Designing a minibinder for the copper chaperone PCu(A)C

A lone tryptophan lies on one strand of the target, the copper chaperone PCu(A)C from Idiomarina, in a site it shares with histidines, methionines and an arginine. Every structure and binding outcome described here is a computed prediction, and none has been measured.

Target sequence: MRTLLAGIFTLLMTSTVYADVVTFSEGWARESIPGAENGAAYGKLANPSQEVLIIKGVSGSVADKVEVHTHVMTDGMMSMQQVKALELPPNEQITFEPGSYHFMLFGLLSPLKSGQSFDLQLHFTNGETQPVTIRVK

Starting binder, 70 residues: LEELVDYKVNEVLKFLKEDPSRAYQFLAEELGEEGAELFEQLFAGRVENYEPYREAFREAFRRYFRRRRR

Co-folded model of the target and the binder:
Amino acid sequence: MRTLLAGIFTLLMTSTVYADVVTFSEGWARESIPGAENGAAYGKLANPSQEVLIIKGVSGSVADKVEVHTHVMTDGMMSMQQVKALELPPNEQITFEPGSYHFMLFGLLSPLKSGQSFDLQLHFTNGETQPVTIRVK
Amino acid sequence: LEELVDYKVNEVLKFLKEDPSRAYQFLAEELGEEGAELFEQLFAGRVENYEPYREAFREAFRRYFRRRRR
């Protein structure tokens, strides 16, 4: 019986450094309001690299559509606007929080429940995608 | 207390119909971060009837007025 196939084949195990494109932390959403078909999610997004990163889209299975939104002051009036291309300069952080940047969740497939977690997928102009985790509170 | 709550809620619903930017500003000014969060949780330019959200607005204004009474 031959038992000698325990060759050291691990040499081609490339260093699997899973460097996230961005650092995402403190992801949260509020439990759904009864009757609400939409939601919002928040968190902290940081670019640890030396390159400008651009998020061109967001998706997630919890909703029909996910968009980045913010509020812009124009002539003393705040208006909510979609951010179709979110620039994140090197070593910068953007805080997603109520009244600022946020993920809009359009057409929730089911209400968000406290204690649940779900992922959103960030889509970058360089072709990369990255999951970020949201906790419902 | 409930009369003032109802007045504020009716203003929010009116603004939501007429001008969502003004509704946001009103909620954020009256309720701070909680008002902004509530708007963002509910608002999408695709909602045609805001009446189902009336009670959520009422609860937010009740919490606000209770805090101010202290």
């Amino acid at each position: 019986m031959r038992t000698l196939l325990a060759g050291i084949f691990t040499l081609l195990m490339t260093s699997t450094v899973y460097a996230d494109v961005v650092t995402f932390s403190e992801g949260w959403a509020r439990e759904s309001i009864p009757g609400a078909e939409n939601g919002a999610a928040y968190g902290k997004l940081a670019n640890p690299s030396q390159e400008v990163l651009i998020i061109k889209g967001v998706s997630g299975s919890v909703a029909d559509k996910v968009e980045v939104h913010t509020h812009v002051m124009t002539d003393g009036m705040m208006s909510m606007q979609q951010v179709k291309a979110l620039e994140l300069p090197p070593n910068e952080q953007i805080t997603f929080e109520p009244g600022s940047y946020h993920f809009m969740l359009f057409g929730l497939l089911s209400p968000l429940k406290s204690g649940q977690s779900f992922d959103l997928q960030l889509h970058f102009t360089n072709g990369e995608t990255q999951p970020v985790t949201i906790r419902v509170k | 207390l409930e009369e003032l709550v109802d007045y504020k809620v009716n203003e929010v619903l009116k603004f939501l119909k007429e001008d969502p930017s003004r509704a946001y500003q009103f909620l954020a000014e009256e309720l701070g971060e909680e008002g902004a969060e509530l708007f963002e949780q509910l608002f999408a330019g695709r909602v045609e009837n805001y009446e189902p959200y009336r009670e959520a607005f009422r609860e937010a204004f009740r919490r606000y007025f209770r805090r101010r009474r202290r």

Each mutant is made from the running best, initially the starting binder. Residues belong to the binder unless marked as the target's.

Mutant 1. Compared with the running best, does the version with Ala36Leu and Gly45Ser have improved binding? Result: No, predicted binding declines sharply. Ala36, in helix 3, rests against target Pro98, while Gly45, in a loop, has no steady partner. The mutant cannot be placed reliably on the target, so contacts cannot explain the decline, and neither edit can be singled out.

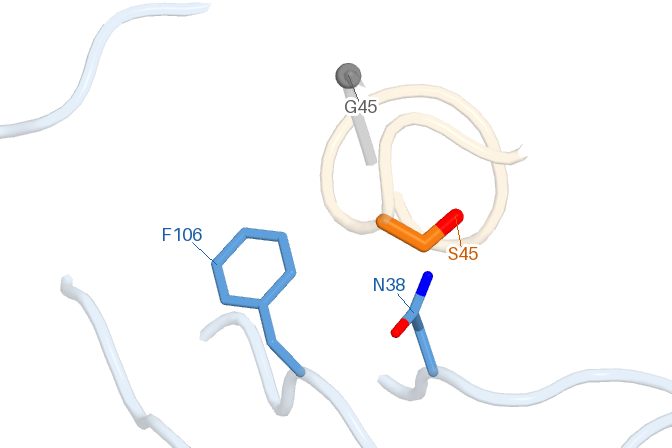
Gly45Ser laid onto the earlier pose near target Asn38 and Phe106, with the old residue gray, the new orange and the target's blue. Here and below, any dashes link polar atoms that lie close in one sampled model; the description keeps to bonds found in a majority of the models.

Mutant 2. Does Gln41Leu make the binder stickier? Result: No, it is predicted to be less sticky. Gln41, in helix 3, touches target Arg30 and Ile33 and hydrogen-bonds to the backbone of target Glu31. Leucine trades all of this for contact with target Gly39, suggesting that its shape fits poorly here.

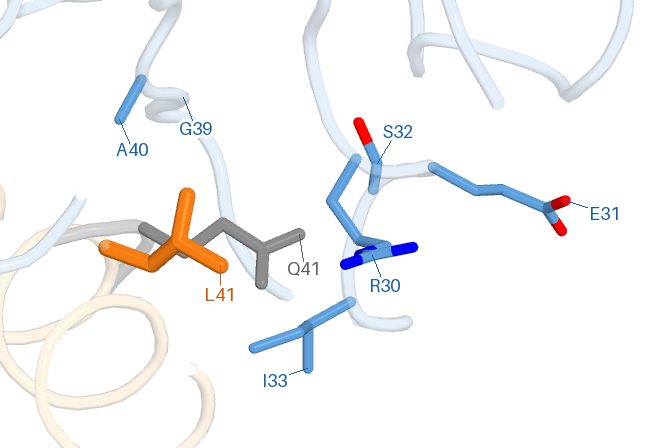
Gln41Leu with target Arg30, Glu31, Ile33 and Gly39.

Mutant 3. Is Ala36Leu with Phe43Tyr an improvement or a regression? Result: A predicted improvement, and both edits are carried forward. Leu36 keeps alanine's contact with target Pro98 and also reaches target Gly99. In the loop, Phe43 meets only target Met80, whereas Tyr43 adds target Met104 and Phe106. Broader nonpolar contact may outweigh Gln41 losing its hold on target Arg30 and Glu31, though neither edit can take sole credit.

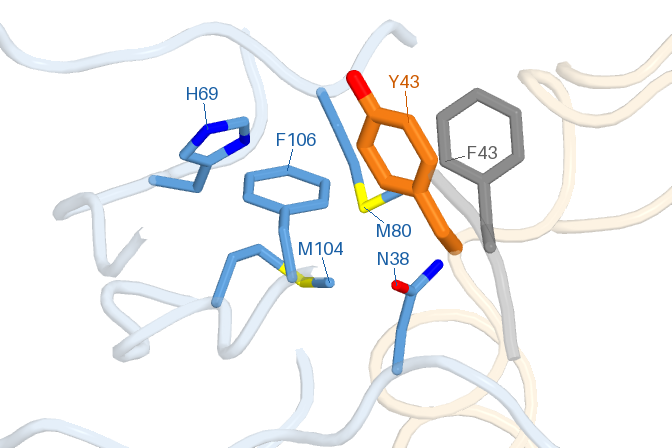
Phe43Tyr with target His69, Met80, Met104 and Phe106.

Mutant 4. Does binding improve with Glu37His and Arg46Phe? Result: No, modelled binding falls steeply. In helix 3, Glu37 lies against target Trp28 and Pro98 and forms a salt bridge with target Arg30. Histidine loses the bridge and the tryptophan contact, though it hydrogen-bonds to target Tyr42. In the loop, Phe46 gives up the hydrogen bond from Arg46 to the backbone of target Met80. Either edit could be responsible.

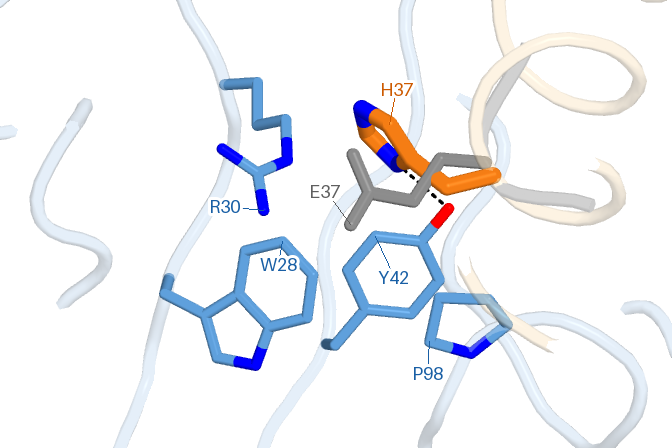
Glu37His with target Trp28, Arg30, Tyr42 and Pro98.

Mutant 5. Do Gln41Phe and Arg46Leu make the binder stickier? Result: No, it is predicted to be far less sticky. In the running best, Gln41 touches target Ile33 and Arg46 bonds to the backbone of target Met80. A leucine side chain cannot make that bond, and phenylalanine may be too bulky, but no dependable pose emerges to test either idea.

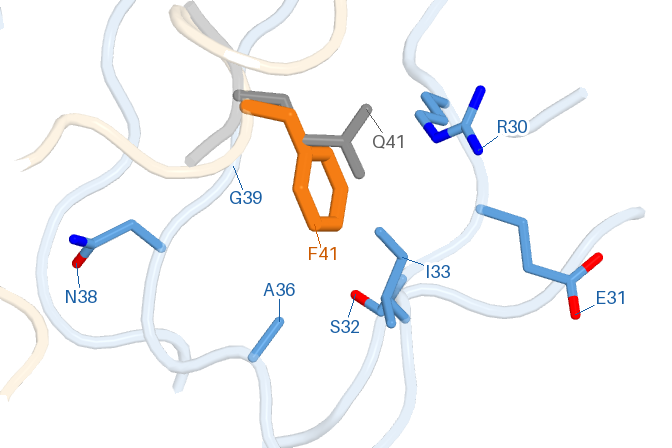
Gln41Phe with target Arg30, Ile33, Asn38 and Gly39.

Mutant 6. Is Gly45Ser alone an improvement or a regression? Result: A predicted regression. Serine hydrogen-bonds to target Asn38, where glycine has no partner. However, Tyr43 leaves target Met104 and Phe106, and Phe39 leaves target Met80. In this design, the new bond apparently does not repay the disturbed packing.

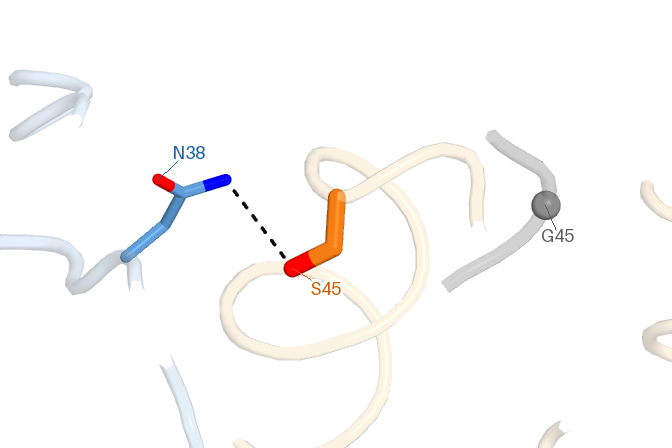
Gly45Ser with target Asn38, the old binder laid onto the new pose.

Mutant 7. Does the Ala56Thr version bind better than the running best? Result: Yes, predicted binding improves, and the edit is kept. Both side chains reach from helix 4 to target Ile33. With threonine, Tyr53 also meets that isoleucine, and Gln41 regains its bond to the backbone of target Glu31. The slightly larger side chain may settle the binder against this target loop.

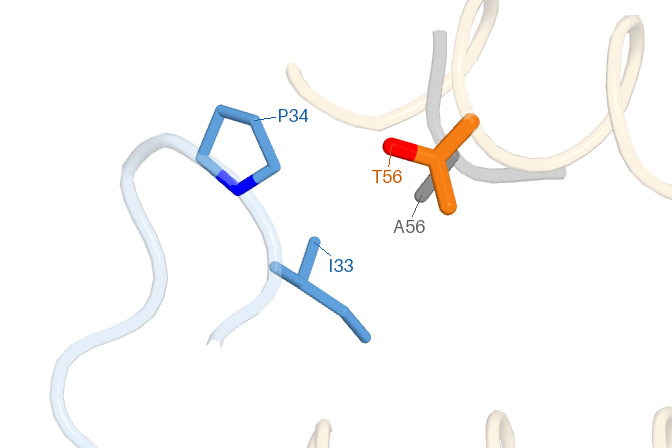
Ala56Thr with target Ile33 and Pro34.

Mutant 8. Is the binder stickier with Gln41Ile and Val47Gln? Result: Yes, it is modelled as stickier, and both edits join the running best. Ile41 gives up glutamine's backbone bond but keeps target Ile33 and adds target Arg30, Gly39 and Ala40. Loop position 47 has no steady contact before or after. Elsewhere, Glu34 forms a salt bridge with target Arg30 and Tyr53 bonds to the backbone of target Gly35, while Tyr43 loses contacts. Isoleucine branches nearer the backbone than leucine and may fit better, although its effect is not isolated.

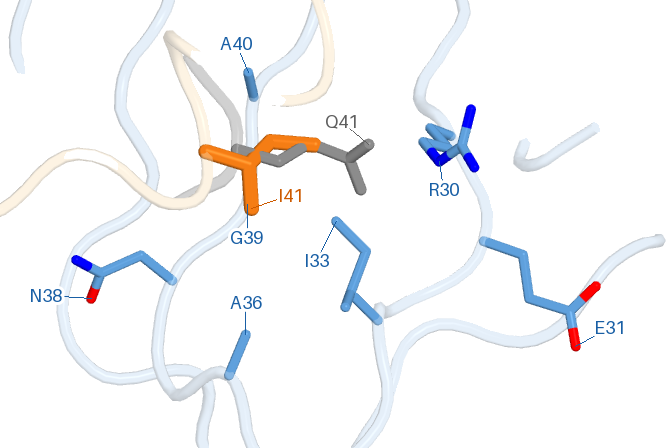
Gln41Ile with target Arg30, Ile33, Gly39 and Ala40.

Mutant 9. On this new running best, is Gly45Ser an improvement or a regression? Result: Neither; predicted binding is on par. Serine again bonds to target Asn38, and Ala44 gains target Met104 and Phe106, while Tyr53 loses its backbone bond. The contrast with mutant 6 suggests that this edit's cost depends on its surroundings.

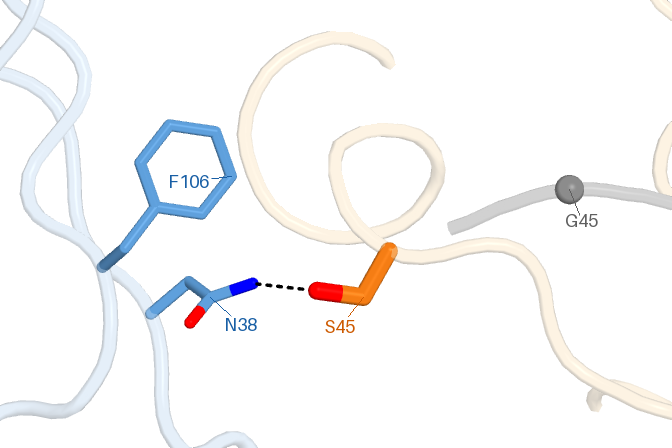
Gly45Ser with target Asn38 and Phe106, the old binder laid onto the new pose.

Mutant 10. Does Glu33Leu improve binding? Result: No, computed binding declines greatly. Glu33, in helix 3, sits against target Pro98, and the leucine version finds no convincing placement. The position may prefer a polar or acidic side chain, but the contacts do not explain so large a loss.

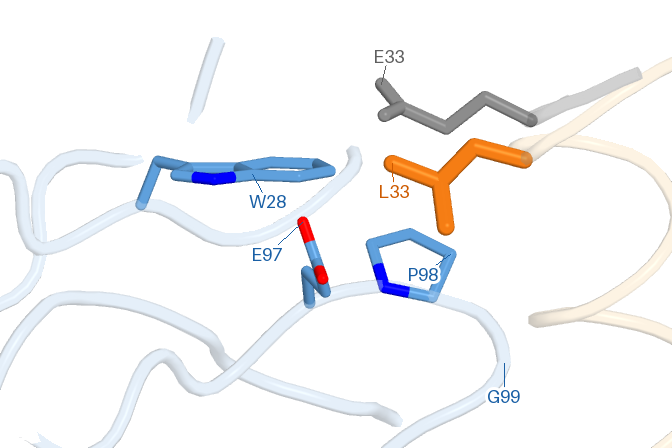
Glu33Leu laid onto the earlier pose near target Trp28, Glu97 and Pro98.

Mutant 11. Do Glu37Ala and Gly45Ser make the binder stickier? Result: No, it is predicted to be about equally sticky, so neither is kept. Ser45 behaves as in mutant 9. Ala37 retains target Pro98 but loses target Trp28 and the salt bridge to target Arg30. That bridge therefore seems dispensable, perhaps because Glu34 pairs with the same arginine.

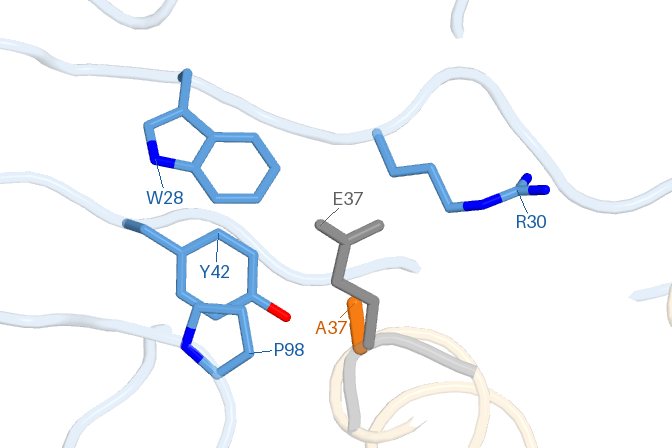
Glu37Ala with target Trp28, Arg30, Tyr42 and Pro98.

Mutant 12. Is Glu33Asp an improvement or a regression? Result: Neither; it is modelled as on par, and Glu33 stays. Aspartate preserves both the charge and the contact with target Pro98. Taken with Glu33Leu, this suggests that polarity or charge matters more here than length.

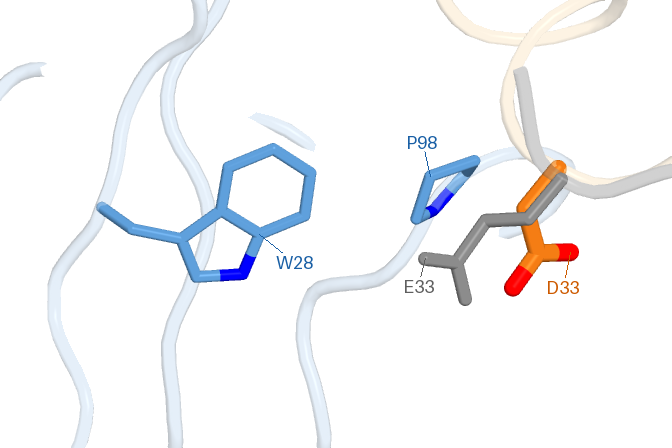
Glu33Asp with target Trp28 and Pro98.

Mutant 13. Does the Tyr24Thr version have improved binding? Result: No, predicted binding declines. From helix 2, Tyr24 lies against target His71 and Met78 and hydrogen-bonds to the backbone of target Gly99. Threonine keeps none of these contacts, probably because it is too short, and Phe39 also loses target Met78.

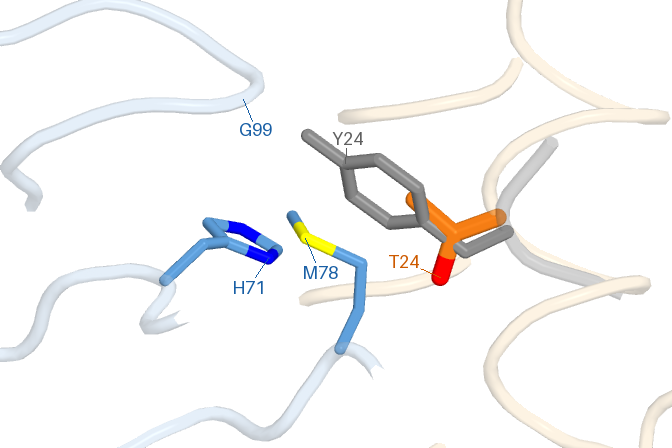
Tyr24Thr with target His71, Met78 and Gly99.

Mutant 14. Is the binder stickier with Glu40Phe and Arg46Leu? Result: No, it is expected to be much less sticky. Glu40, in helix 3, hydrogen-bonds to the target's Tyr42, His71 and Gly99 backbone, whereas Arg46 now only grazes target Met77. The mutant has no reliable pose. Phenylalanine cannot supply those bonds, which is a plausible cause, but Arg46Leu may contribute.

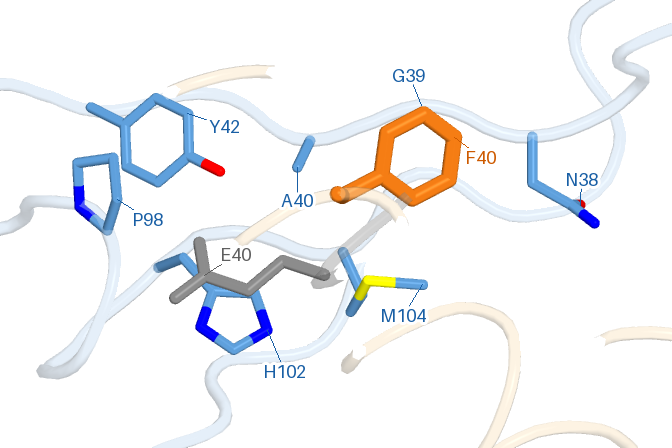
Glu40Phe with target Tyr42, Pro98, His102 and Met104.

Mutant 15. Is Leu38Phe with Phe39Asn an improvement or a regression? Result: A large predicted regression. In helix 3, Leu38 touches target Ile33, and Phe39 nestles among target His71, Met78 and Met80. No trustworthy complex emerges for the mutant. Polar asparagine may suit the methionines poorly, or the new ring at 38 may crowd its neighbors.

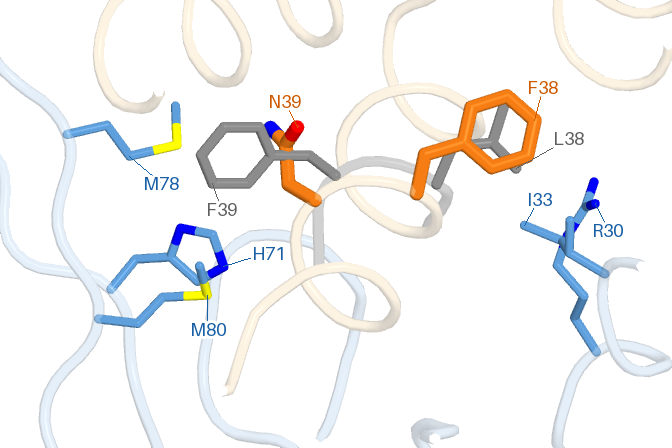
Leu38Phe and Phe39Asn with target Ile33, His71, Met78 and Met80.

Mutant 16. Does binding improve with Ser21Tyr and Leu42Tyr? Result: No, modelled binding drops sharply. In helix 2, position 21 exchanges a hydrogen bond to the backbone of target Met78 for contact with target Met73. In helix 3, position 42 leaves target Ile33 and merely brushes target Ala36. Ile41 also loses target Arg30 and Ile33, so the added bulk may displace the binder.

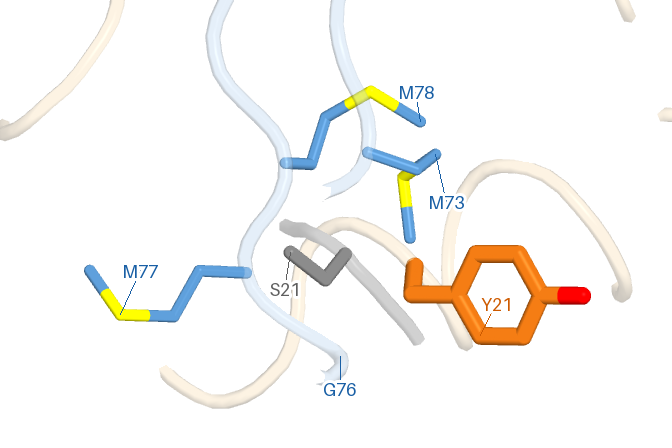
Ser21Tyr with target Met73, Gly76, Met77 and Met78.

Mutant 17. Does Tyr53Asn make the binder stickier? Result: No, it is predicted to be far less sticky. Loop residue Tyr53 covers target Gly35 and Ala36 and bonds to that glycine's backbone, while asparagine makes no lasting contact. Ile41 and Thr56 both lose target Ile33 as well, suggesting that the tyrosine steadies this whole side of the interface.

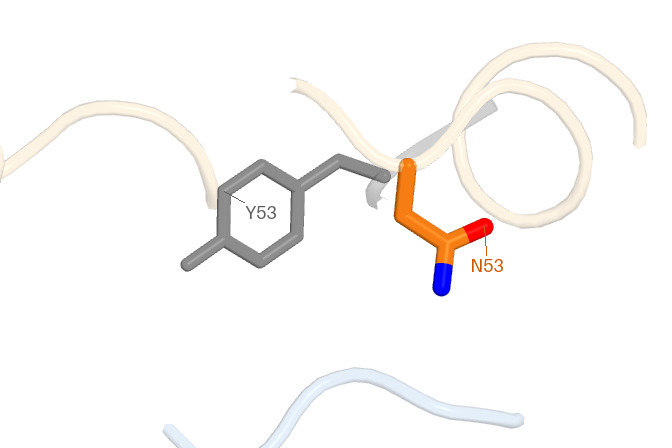
Tyr53Asn, with the old binder laid onto the new pose.

Mutant 18. Is Tyr43Met an improvement or a regression? Result: Neither; computed binding is on par, and Tyr43 stays. The tyrosine has no steady contact in the running best, and methionine only skims target Met80. The position appears to contribute little at this stage.

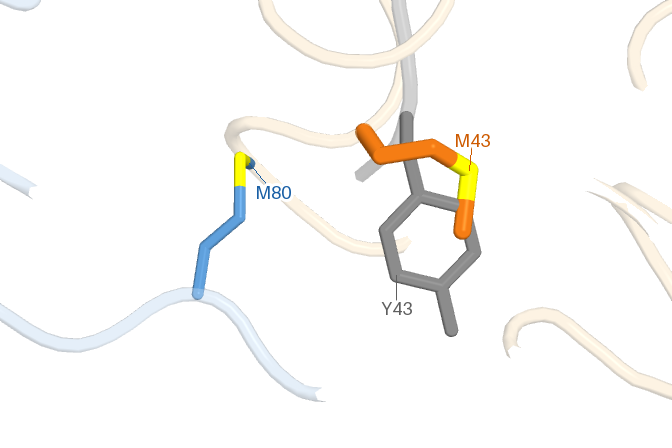
Tyr43Met with target Met80.

Mutant 19. Does the version with Leu42Ile and Tyr53Asn bind better? Result: No, predicted binding declines steeply. Neither new side chain holds the target, so position 42 loses target Ile33 and position 53 loses target Gly35 and Ala36. Leu38 and Ile41 also slip off target Ile33. Because Tyr53Asn alone causes a large decline, the effect of Leu42Ile remains unknown.

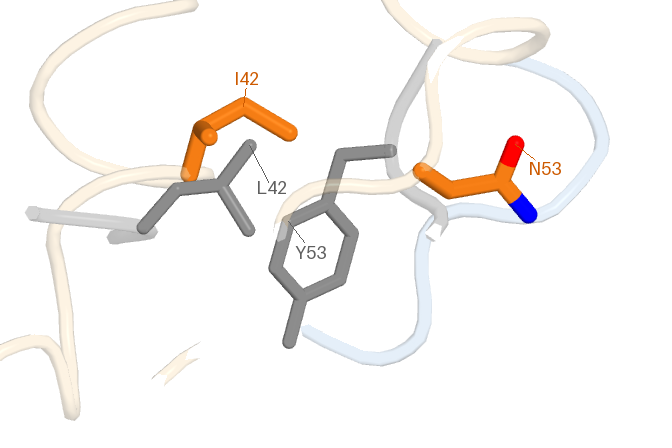
Leu42Ile and Tyr53Asn, with the old binder laid onto the new pose.

The overall best is mutant 8, which carries Ala36Leu, Gln41Ile, Phe43Tyr, Val47Gln and Ala56Thr. It is predicted to bind far better than the starting binder, with a confidently modelled interface.

Final sequence: LEELVDYKVNEVLKFLKEDPSRAYQFLAEELGEEGLELFEILYAGRQENYEPYRETFREAFRRYFRRRRR

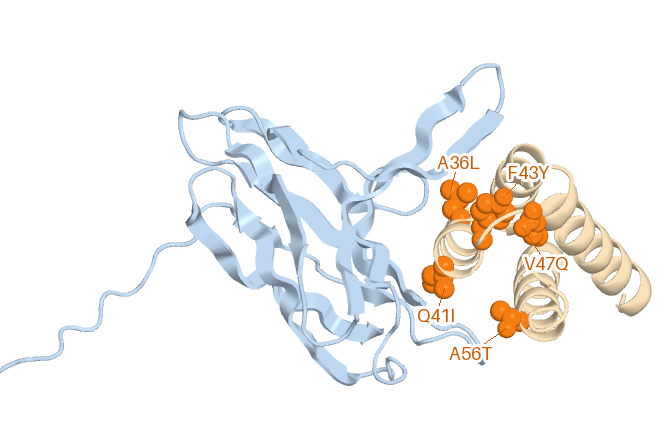
The final complex, with the target pale blue, the binder pale orange and side chains that differ from the start as orange spheres.

The predictions favor a binder that closely surrounds the target's loop from Ile33 to Ala36. Single edits support tyrosine at binder position 53 and threonine at 56. Leu38, Ile41 and Leu42 complete the nonpolar cluster, with less direct evidence. Across the site, the modelled interface rests on aromatic Tyr24 and Phe39 against target His71 and the nearby methionines, on the hydrogen bonds of Glu40, and on Leu36 beside target Pro98. Binder position 33 accepts either acidic residue, 37 tolerates alanine, and 43 tolerates methionine.

The predictions disfavor shortening Tyr24 or Tyr53 and placing leucine at 33 or 41, while serine at 45 brings no net gain despite its hydrogen bond. New aromatic rings at 21, 37, 38 or 40 to 42, asparagine at 39 and nonpolar replacements for Arg46 also warrant caution, although each is seen only alongside another edit.